# Side-chain changes in a minibinder against a PRISE-like Rossmann-fold protein

The target is a PRISE-like Rossmann-fold domain-containing protein from leotiomyceta: MPNVALITGGNGISGGAILEYLVNNTTGQEWSKIIVTSRSPFKTTVQDPRITFIALDLSKKSDTLVQEMGSTCAEVTHAYFSSYVHKDDFKDLNIANEQLFQNFLDALITVAPRLQNCTLQTGGKHYNVHLGPVPSPAREEEKRRESPIGNFYFQQEDYLIQRQQGQSWSWNVIRPEAIIGHTSKPNGMNSALTFALYLLVCKELGEEAKMPTNQVYWEGYDDLSDSRLIADLTIWASTTHKSRNQAFNVANGDYFSWRYLWPRIAQHLGASATSDQKFMKPRPLEGSTQLEFSLAEWSVGKREAWDRICDKNGCPEAKATWESGTWAFQDWVFQRTWSATLSINKARKLGWTGHIDSFQSLTDAFDKFVELRQIPPYK

The starting design is a minibinder of 64 residues: QELTDEQGLQLYAYLMDIFLHGFGDVIDDDDPDDSDESILRDDRKFDDMAKLFLDFQRKRRERQ

Predicted structure:
Amino acid sequence: MPNVALITGGNGISGGAILEYLVNNTTGQEWSKIIVTSRSPFKTTVQDPRITFIALDLSKKSDTLVQEMGSTCAEVTHAYFSSYVHKDDFKDLNIANEQLFQNFLDALITVAPRLQNCTLQTGGKHYNVHLGPVPSPAREEEKRRESPIGNFYFQQEDYLIQRQQGQSWSWNVIRPEAIIGHTSKPNGMNSALTFALYLLVCKELGEEAKMPTNQVYWEGYDDLSDSRLIADLTIWASTTHKSRNQAFNVANGDYFSWRYLWPRIAQHLGASATSDQKFMKPRPLEGSTQLEFSLAEWSVGKREAWDRICDKNGCPEAKATWESGTWAFQDWVFQRTWSATLSINKARKLGWTGHIDSFQSLTDAFDKFVELRQIPPYK
Amino acid sequence: QELTDEQGLQLYAYLMDIFLHGFGDVIDDDDPDDSDESILRDDRKFDDMAKLFLDFQRKRRERQ
């Protein structure tokens, strides 16, 4: 019997990548149906007769979700969850996200008697990398670290494991680092988009495209998680017997320093940057935060240059992409003075062979943004 | 606008969640206009939250 996928968050980077993976790498004899859900109508850049959209508001109670999933989800064999609910009160946020997943999983088990796997996407917050320096690389076997404000990933993971006990279906948890990919509309949660905006404007203005960070982060280690690689691992883990009931990190596998990667991506976009960038501020202590300069401050008044780039290259629709630039968010990322990398050896020891160079990951994303008319042609 | 230390830590955790996961189906029950057509507006809200956190960090450091 062929597999049937249910994907939440199909309009996001990870969910969209899983959809594209199934469309491009599987047959109807392997996967006969791909069900995608979000609150709003599904919009995608890929077309396949196997795709079915269901509007679901995952914040609703399990009984309501059962009714809305109906007979359409009765044949689901594999479910992929990557959804999130925001609340202004962060105590309410944790409760809501715990309940969001619990209600989804309870409804799924009720409507899908043929379920073989449920996969939960979490991420680097599992290792509390946001609280300061942590052992690097992080490994899936590490004990959880406490968070003073809670971590709803732990409750989601615990509930998944609890509901699986004594059942024939398996669970997986997939833990990416910073995700690089694309969505059908500009998405500022993808750092590659803000990098492209910054680098192209630096080129237009004839300015050196210095990386707006500190000397320690510049010289340190980092990794990225290509959304195509996340999808590849996710499908492998959810369909492979020896990967059942396990969590896996996913990262590109090249582990780089920005000192050597940043000039390469700048040059790719036609901007000027070197591995010998000068830092005027003193070298910060690890665990502190520091920026050589602020992107949020730099971005003020730069819209005119962006609009010129778009007009010169026949892409006036890309002007609106400027509003997806997340300048202060990049300041927050770039101010760190510690490494946060993931070991991927667990999946590799079990036979998963996925990898990509982070330079290729970023430049493929830039090319996809051009294809989607989110940025103008740059070559 | 001033954040308490608890609010600052909670905002930091929220930013890490969004940054590290690329969630596509971000449900904002406190925003009645939230929809797929509002993705651009969600990026602005997200970046405004990052500004608020950076200001919190700066002011806290200055008090120490």

The binder meets the site with two helices and the loop between them. Helix 1 lies against target residues including Phe90, Lys125 and Tyr153. The loop follows the target from Ser82 to Asp88, and helix 2 covers its stretch from Glu323 to Gln335.

Structures and binding outcomes alike are computed predictions, not measurements. Each candidate is made from, and compared with, the best design so far, called the reference.

## Y12M

After Y12M, the binder is predicted to hold the target more tightly than the starting design does. In helix 1, Tyr12 rests against target His130 and Trp332 and hydrogen-bonds to the His130 backbone. Methionine trades these interactions for contact with target Leu131. A gain despite the lost hydrogen bond suggests that the bulky ring fits awkwardly here. Y12M is carried forward.

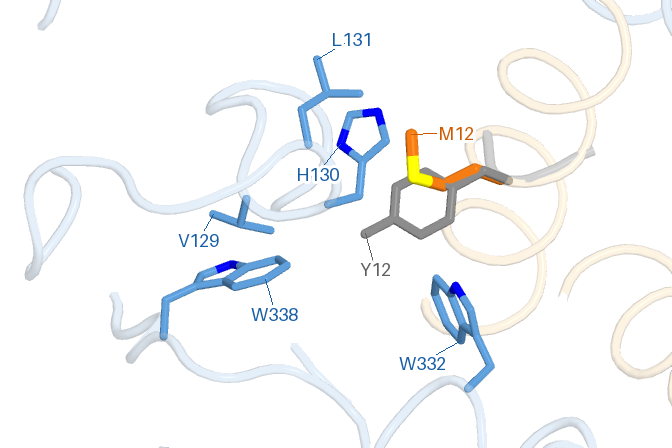
Y12M near target His130, Leu131 and Trp332, with the old side chain in gray, the new one in orange and target residues in blue. Dashes in these pictures mark polar contacts in a single prediction; the discussion ignores those that don't recur across predictions.

## F23G

Of the reference and the F23G candidate, the better predicted binder is the candidate. The loop's Phe23 touches target Ile13, Asn187, Met189 and Asn190. Glycine gives up that packing, keeps the backbone hydrogen bond with Ile13 and adds one to Asn187. Glycine allows backbone angles that other residues disfavor, which may let the loop settle against the target. The change is kept.

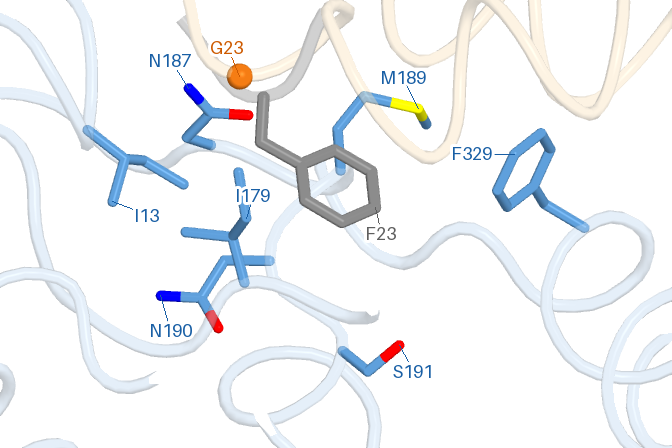
F23G beside target Ile13, Asn187, Met189 and Asn190.

## L20E

With L20E, the binder is expected to bind about as tightly as before. Leu20, near the end of helix 1, contacts target Gly123, Lys125, Tyr153 and Glu177. Glutamate hydrogen-bonds to the target's Tyr153 and to the backbone of Gly124 and Lys125, while its own backbone bonds to target Gln121. The cost of stripping water from a carboxylate, along with packing lost earlier in the helix, may cancel these gains. Leu20 stays.

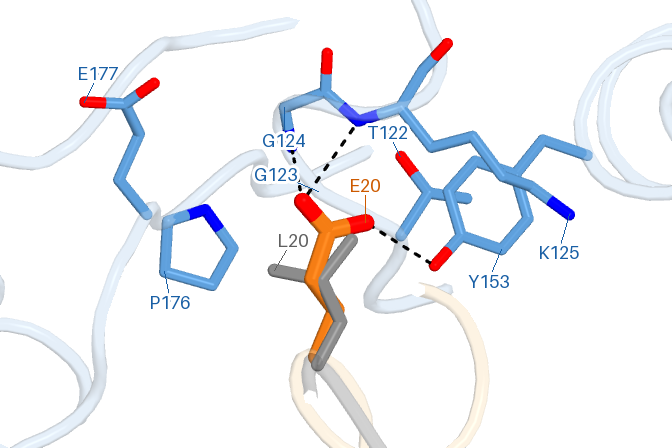
L20E among target Gly124, Lys125, Tyr153 and Glu177.

## D28L

With D28L, the modeled binder binds the target less avidly. Asp28, in the loop, touches target His86 and lies near the negative charge of target Asp88. Leucine keeps the His86 contact and removes the repulsion, so the local contacts do not explain the loss. Elsewhere the effects are mixed: binder Phe46 gains contact with target Phe329, for example, while binder Ile18 loses it. The change is dropped.

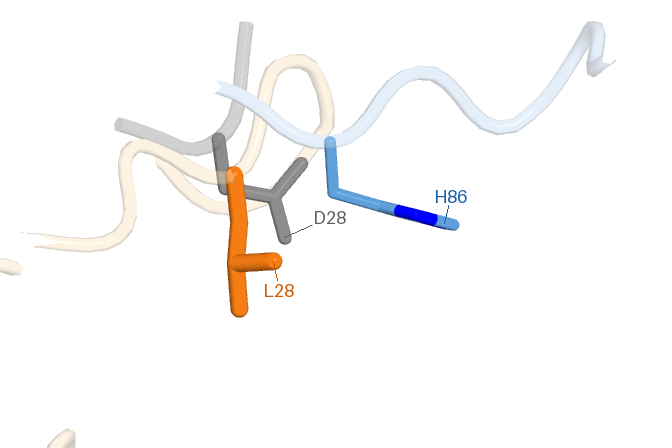
D28L next to target His86.

## F53I

For F53I, the predicted effect is inconsequential. Phe53 in helix 2 leans on target Trp332, and isoleucine does the same. A nonpolar side chain appears to be enough at this position, with no clear need for an aromatic ring. The reference keeps Phe53.

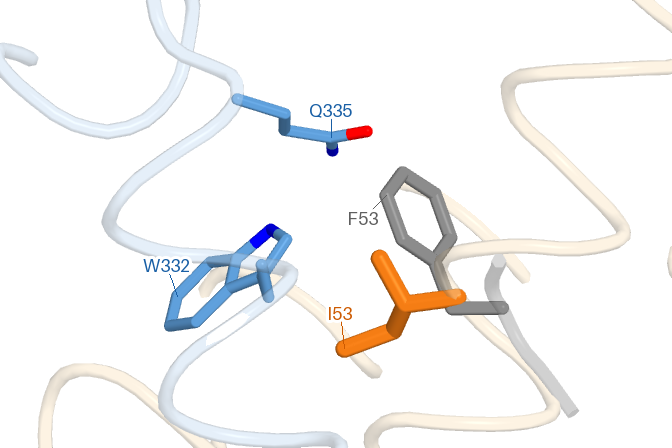
F53I near target Trp332 and Gln335.

## Y14K

After Y14K, the binder is predicted to grip the target more tightly than the reference does. Tyr14 in helix 1 hydrogen-bonds to target His86 and lies against that residue, Phe90 and Leu93. Lysine retains the Phe90 and Leu93 contacts and bonds instead to the backbone of target Asp88. Its methylene chain can stand in for part of the ring, and its positive tip probably suits the acidic neighbor. Lys14 joins the reference.

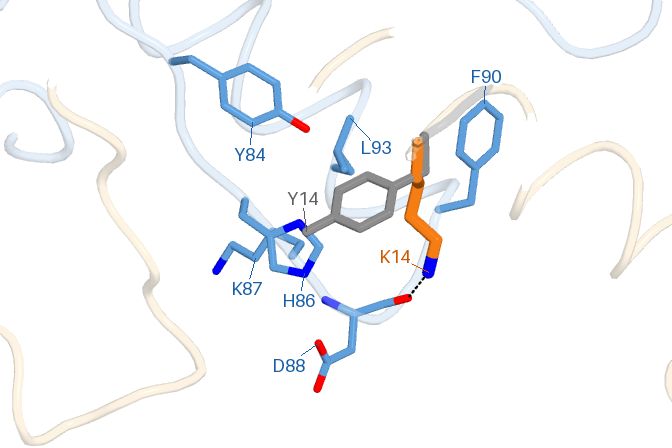
Y14K with target His86, Asp88, Phe90 and Leu93.

## D29Y

Between the reference and the D29Y candidate, neither is clearly the better predicted binder. The loop's Asp29 forms a salt bridge with target Lys87. Tyrosine spreads over target Arg39, Ser59, Val85 and Lys87 and hydrogen-bonds to Asp57 and Ser59. The broader footprint may only repay the loss of the ion pair, so Asp29 remains.

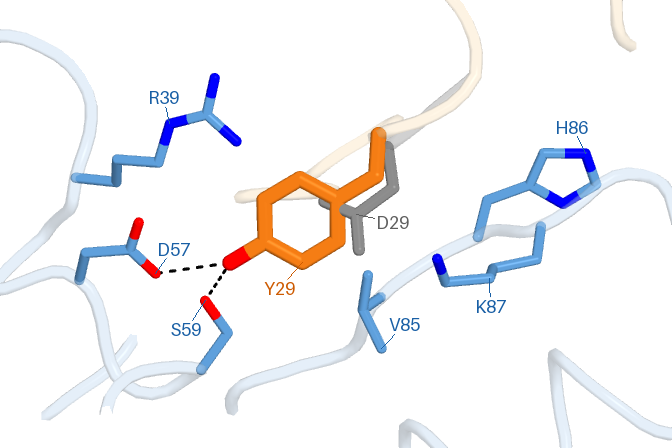
D29Y among target Arg39, Asp57, Ser59, Val85 and Lys87.

## D28T

With D28T, the binder is expected to bind more tightly. In the current reference, Asp28 only grazes target Arg39 and His86, as does threonine. The differences lie elsewhere: binder Asp25 gains a hydrogen bond to target Ser83, binder Ile18 shifts from target Tyr84 to His86, and binder Asp43 loses its bond to target Ser324.

Charge removal alone is an unlikely explanation, since leucine also removes the charge and fares worse. Small, polar, β-branched threonine may favor a more suitable loop shape. It is carried forward.

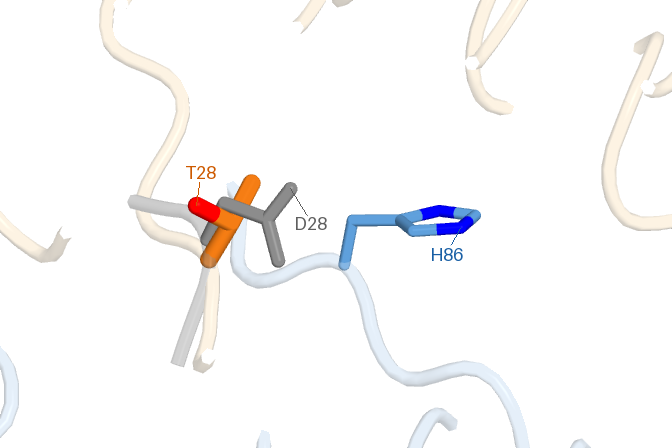
D28T next to target His86.

## I27D

With I27D, the computed outcome is less avid binding. Ile27 in the loop lies against target Arg39 and Val85, while its backbone pairs with those of target Tyr84 and His86. Aspartate preserves these interactions and adds a salt bridge to Arg39, but it also approaches target Asp57, and binder Asp25 loses its bond to target Ser83. Repulsion and the loss of nonpolar surface plausibly outweigh the new ion pair. Ile27 is retained.

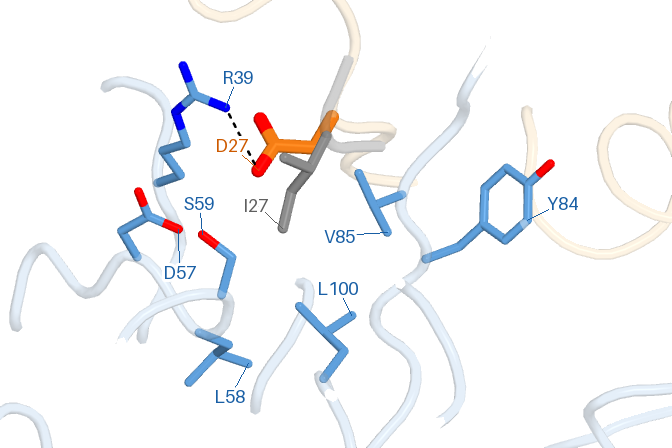
I27D near target Arg39, Asp57, Tyr84 and Val85.

## M12N

The predicted verdict on M12N is neutral. Asparagine gives up methionine's contact with target Leu131 and hydrogen-bonds to target Trp332 and the His130 backbone. Two chemically different residues thus serve equally at this helix 1 position, consistent with the idea that tyrosine's drawback is its bulk. Met12 stays.

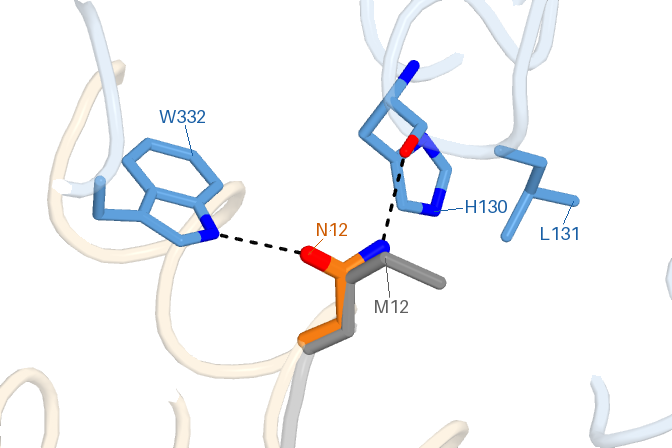
M12N beside target His130, Leu131 and Trp332.

## F19V

After F19V, the binder is predicted to hold the target more loosely than the reference does. Phe19 reaches from helix 1 into a hydrophobic cluster of target Ala178, Phe329, Trp332 and Val333. Valine reaches only Phe329. It is nonpolar too, but is probably too short to fill the space the ring occupies. The change is dropped.

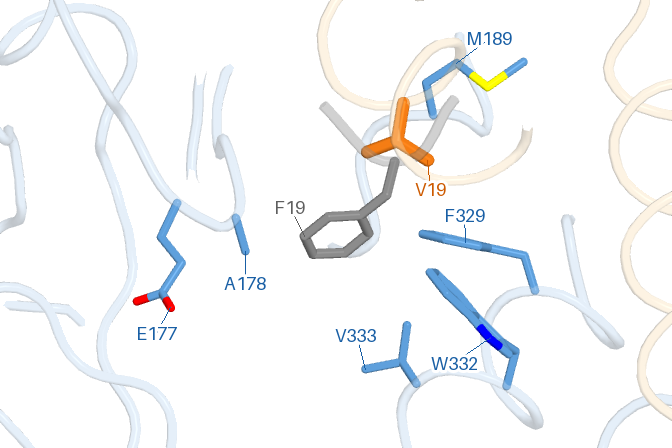
F19V among target Ala178, Phe329, Trp332 and Val333.

## D25N

Of the reference and the D25N candidate, the prediction favors neither. In the loop, both residues touch target Gly9 and Ser83, hydrogen-bond to Ser83 and pair with the backbone of target Tyr84. Shape and hydrogen bonding therefore seem to matter more here than charge. The reference keeps Asp25.

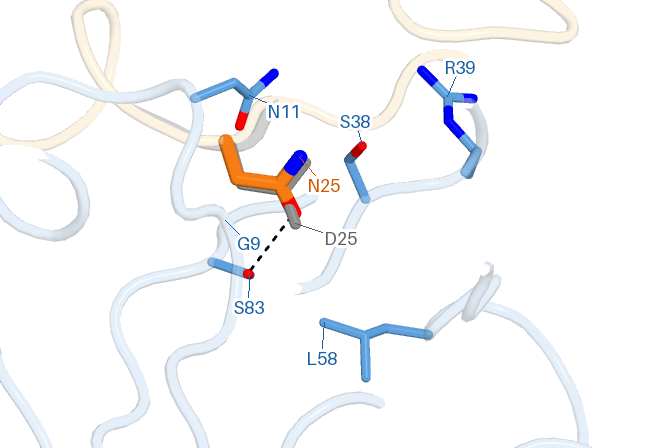
D25N near target Gly9, Arg39 and Ser83.

## A50F

With A50F, the binder is expected to bind far less tightly. Ala50 sits where helix 2 meets target Ala328 and Phe329. Phenylalanine also reaches target Trp332, but in helix 1, Leu15 loses contact with target Phe329 and Met16 with Trp332. The ring likely wedges into a closely packed junction and displaces its neighbors. Ala50 is retained.

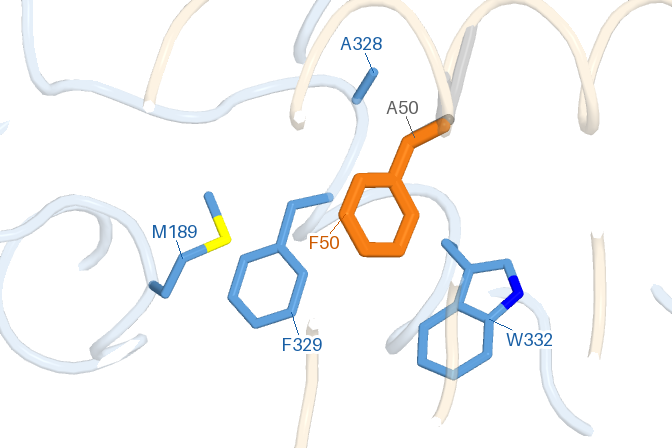
A50F facing target Ala328, Phe329 and Trp332.

## D17G

With D17G, the modeled binder engages the target less avidly. Asp17 in helix 1 forms a salt bridge with target Lys125 and fits against target Tyr84 and Phe152. Glycine leaves only glancing contact with Tyr84 and Lys125. The missing ion pair and packing are likely causes, and glycine may also destabilize the helix, where flexibility tends to cost more than in a loop. Asp17 stays.

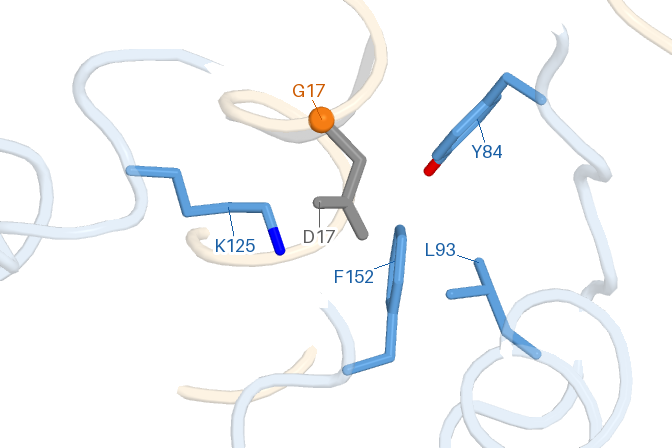
D17G with target Tyr84, Lys125 and Phe152.

## A13V

For A13V, the computed verdict is no appreciable difference. Ala13 in helix 1 touches target Phe90, and valine extends that contact to target Ile149. The extra packing may be too modest to matter, or may be offset by valine's lower helix propensity. The reference is unchanged.

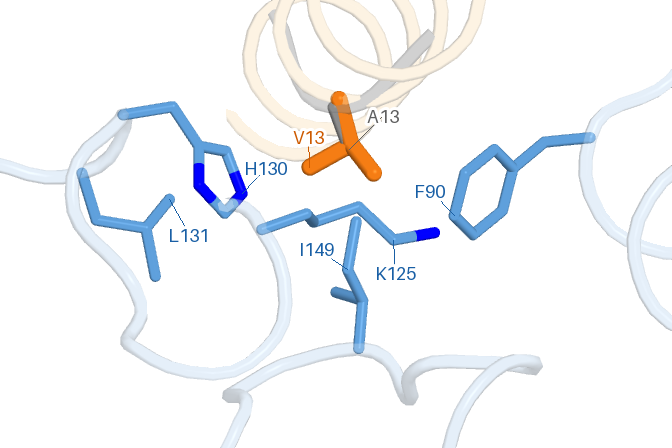
A13V near target Phe90 and Ile149.

## L20D/D42R

After L20D/D42R, the binder is predicted to hold the target more tightly than the reference does. In helix 1, Asp20 keeps leucine's contacts with target Gly123 and Tyr153 and no longer touches Glu177. It adds hydrogen bonds to Tyr153 and to the backbone of target Gly124 and Lys125, and backbone amides are natural partners for a carboxylate. In helix 2, Asp42 has no persistent target contact, whereas Arg42 lies near the like charge of target Arg39.

Glutamate makes similar bonds at position 20 without a gain. The shorter aspartate may fit better, or Arg42 may help in a way its contacts do not show. Neither change is tested alone, so the credit belongs to the pair, and both are kept.

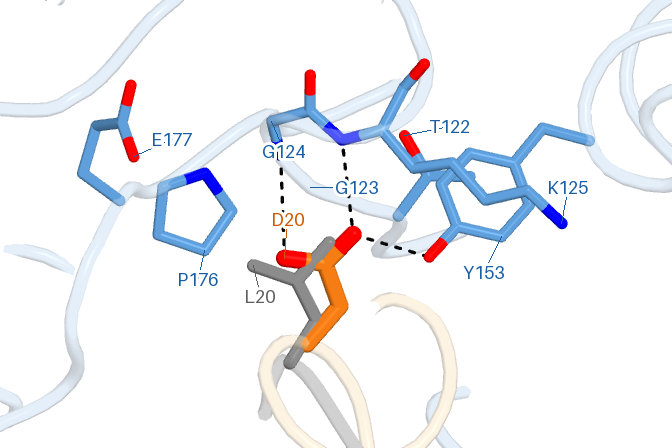
L20D among target Gly123, Gly124, Lys125 and Tyr153.

## Y12M/Y14K/L20D/F23G/D28T/D42R

This last candidate is the best overall. It is predicted to bind far better than the starting design, and its interface is modeled with confidence.

Its sequence is: QELTDEQGLQLMAKLMDIFDHGGGDVITDDDPDDSDESILRRDRKFDDMAKLFLDFQRKRRERQ

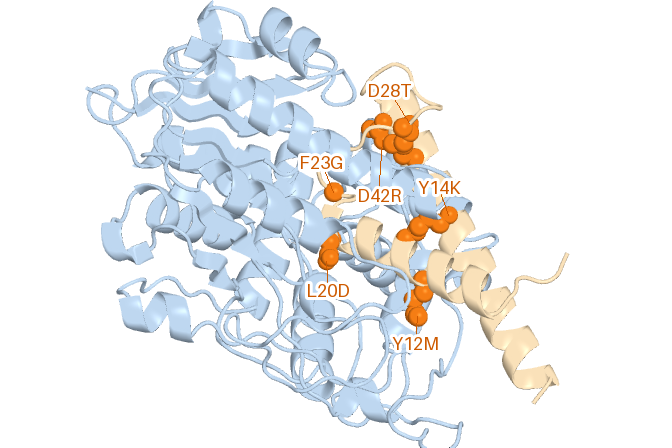
The final complex, with the target in pale blue, the binder in pale orange and the side chains that differ from the start as orange spheres.

## What this target wants from a binder

Around target Phe329 and Trp332, the predictions favor nonpolar side chains matched to the available space: a large ring at binder position 19, a small alanine at 50, and either phenylalanine or isoleucine at 53. Nearby, binder position 12 does better with methionine than with tyrosine, and asparagine serves about as well as methionine.

Along helix 1, they favor charged residues with specific partners. Binder Asp17 pairs with target Lys125, and binder Lys14 bonds to the backbone of target Asp88. Binder Asp20 bonds to the target's Gly124–Lys125 backbone, although its benefit is seen only together with D42R.

In the binder's loop, they favor glycine at 23, nonpolar isoleucine at 27 and threonine at 28, with backbone hydrogen bonds to target Ile13, Tyr84 and His86 intact. A negative charge appears optional at 25 and 29.

The changes to avoid, by these predictions, are above all bulk at binder position 50, then a shorter side chain at 19, glycine at 17, an acid at 27 and leucine at 28.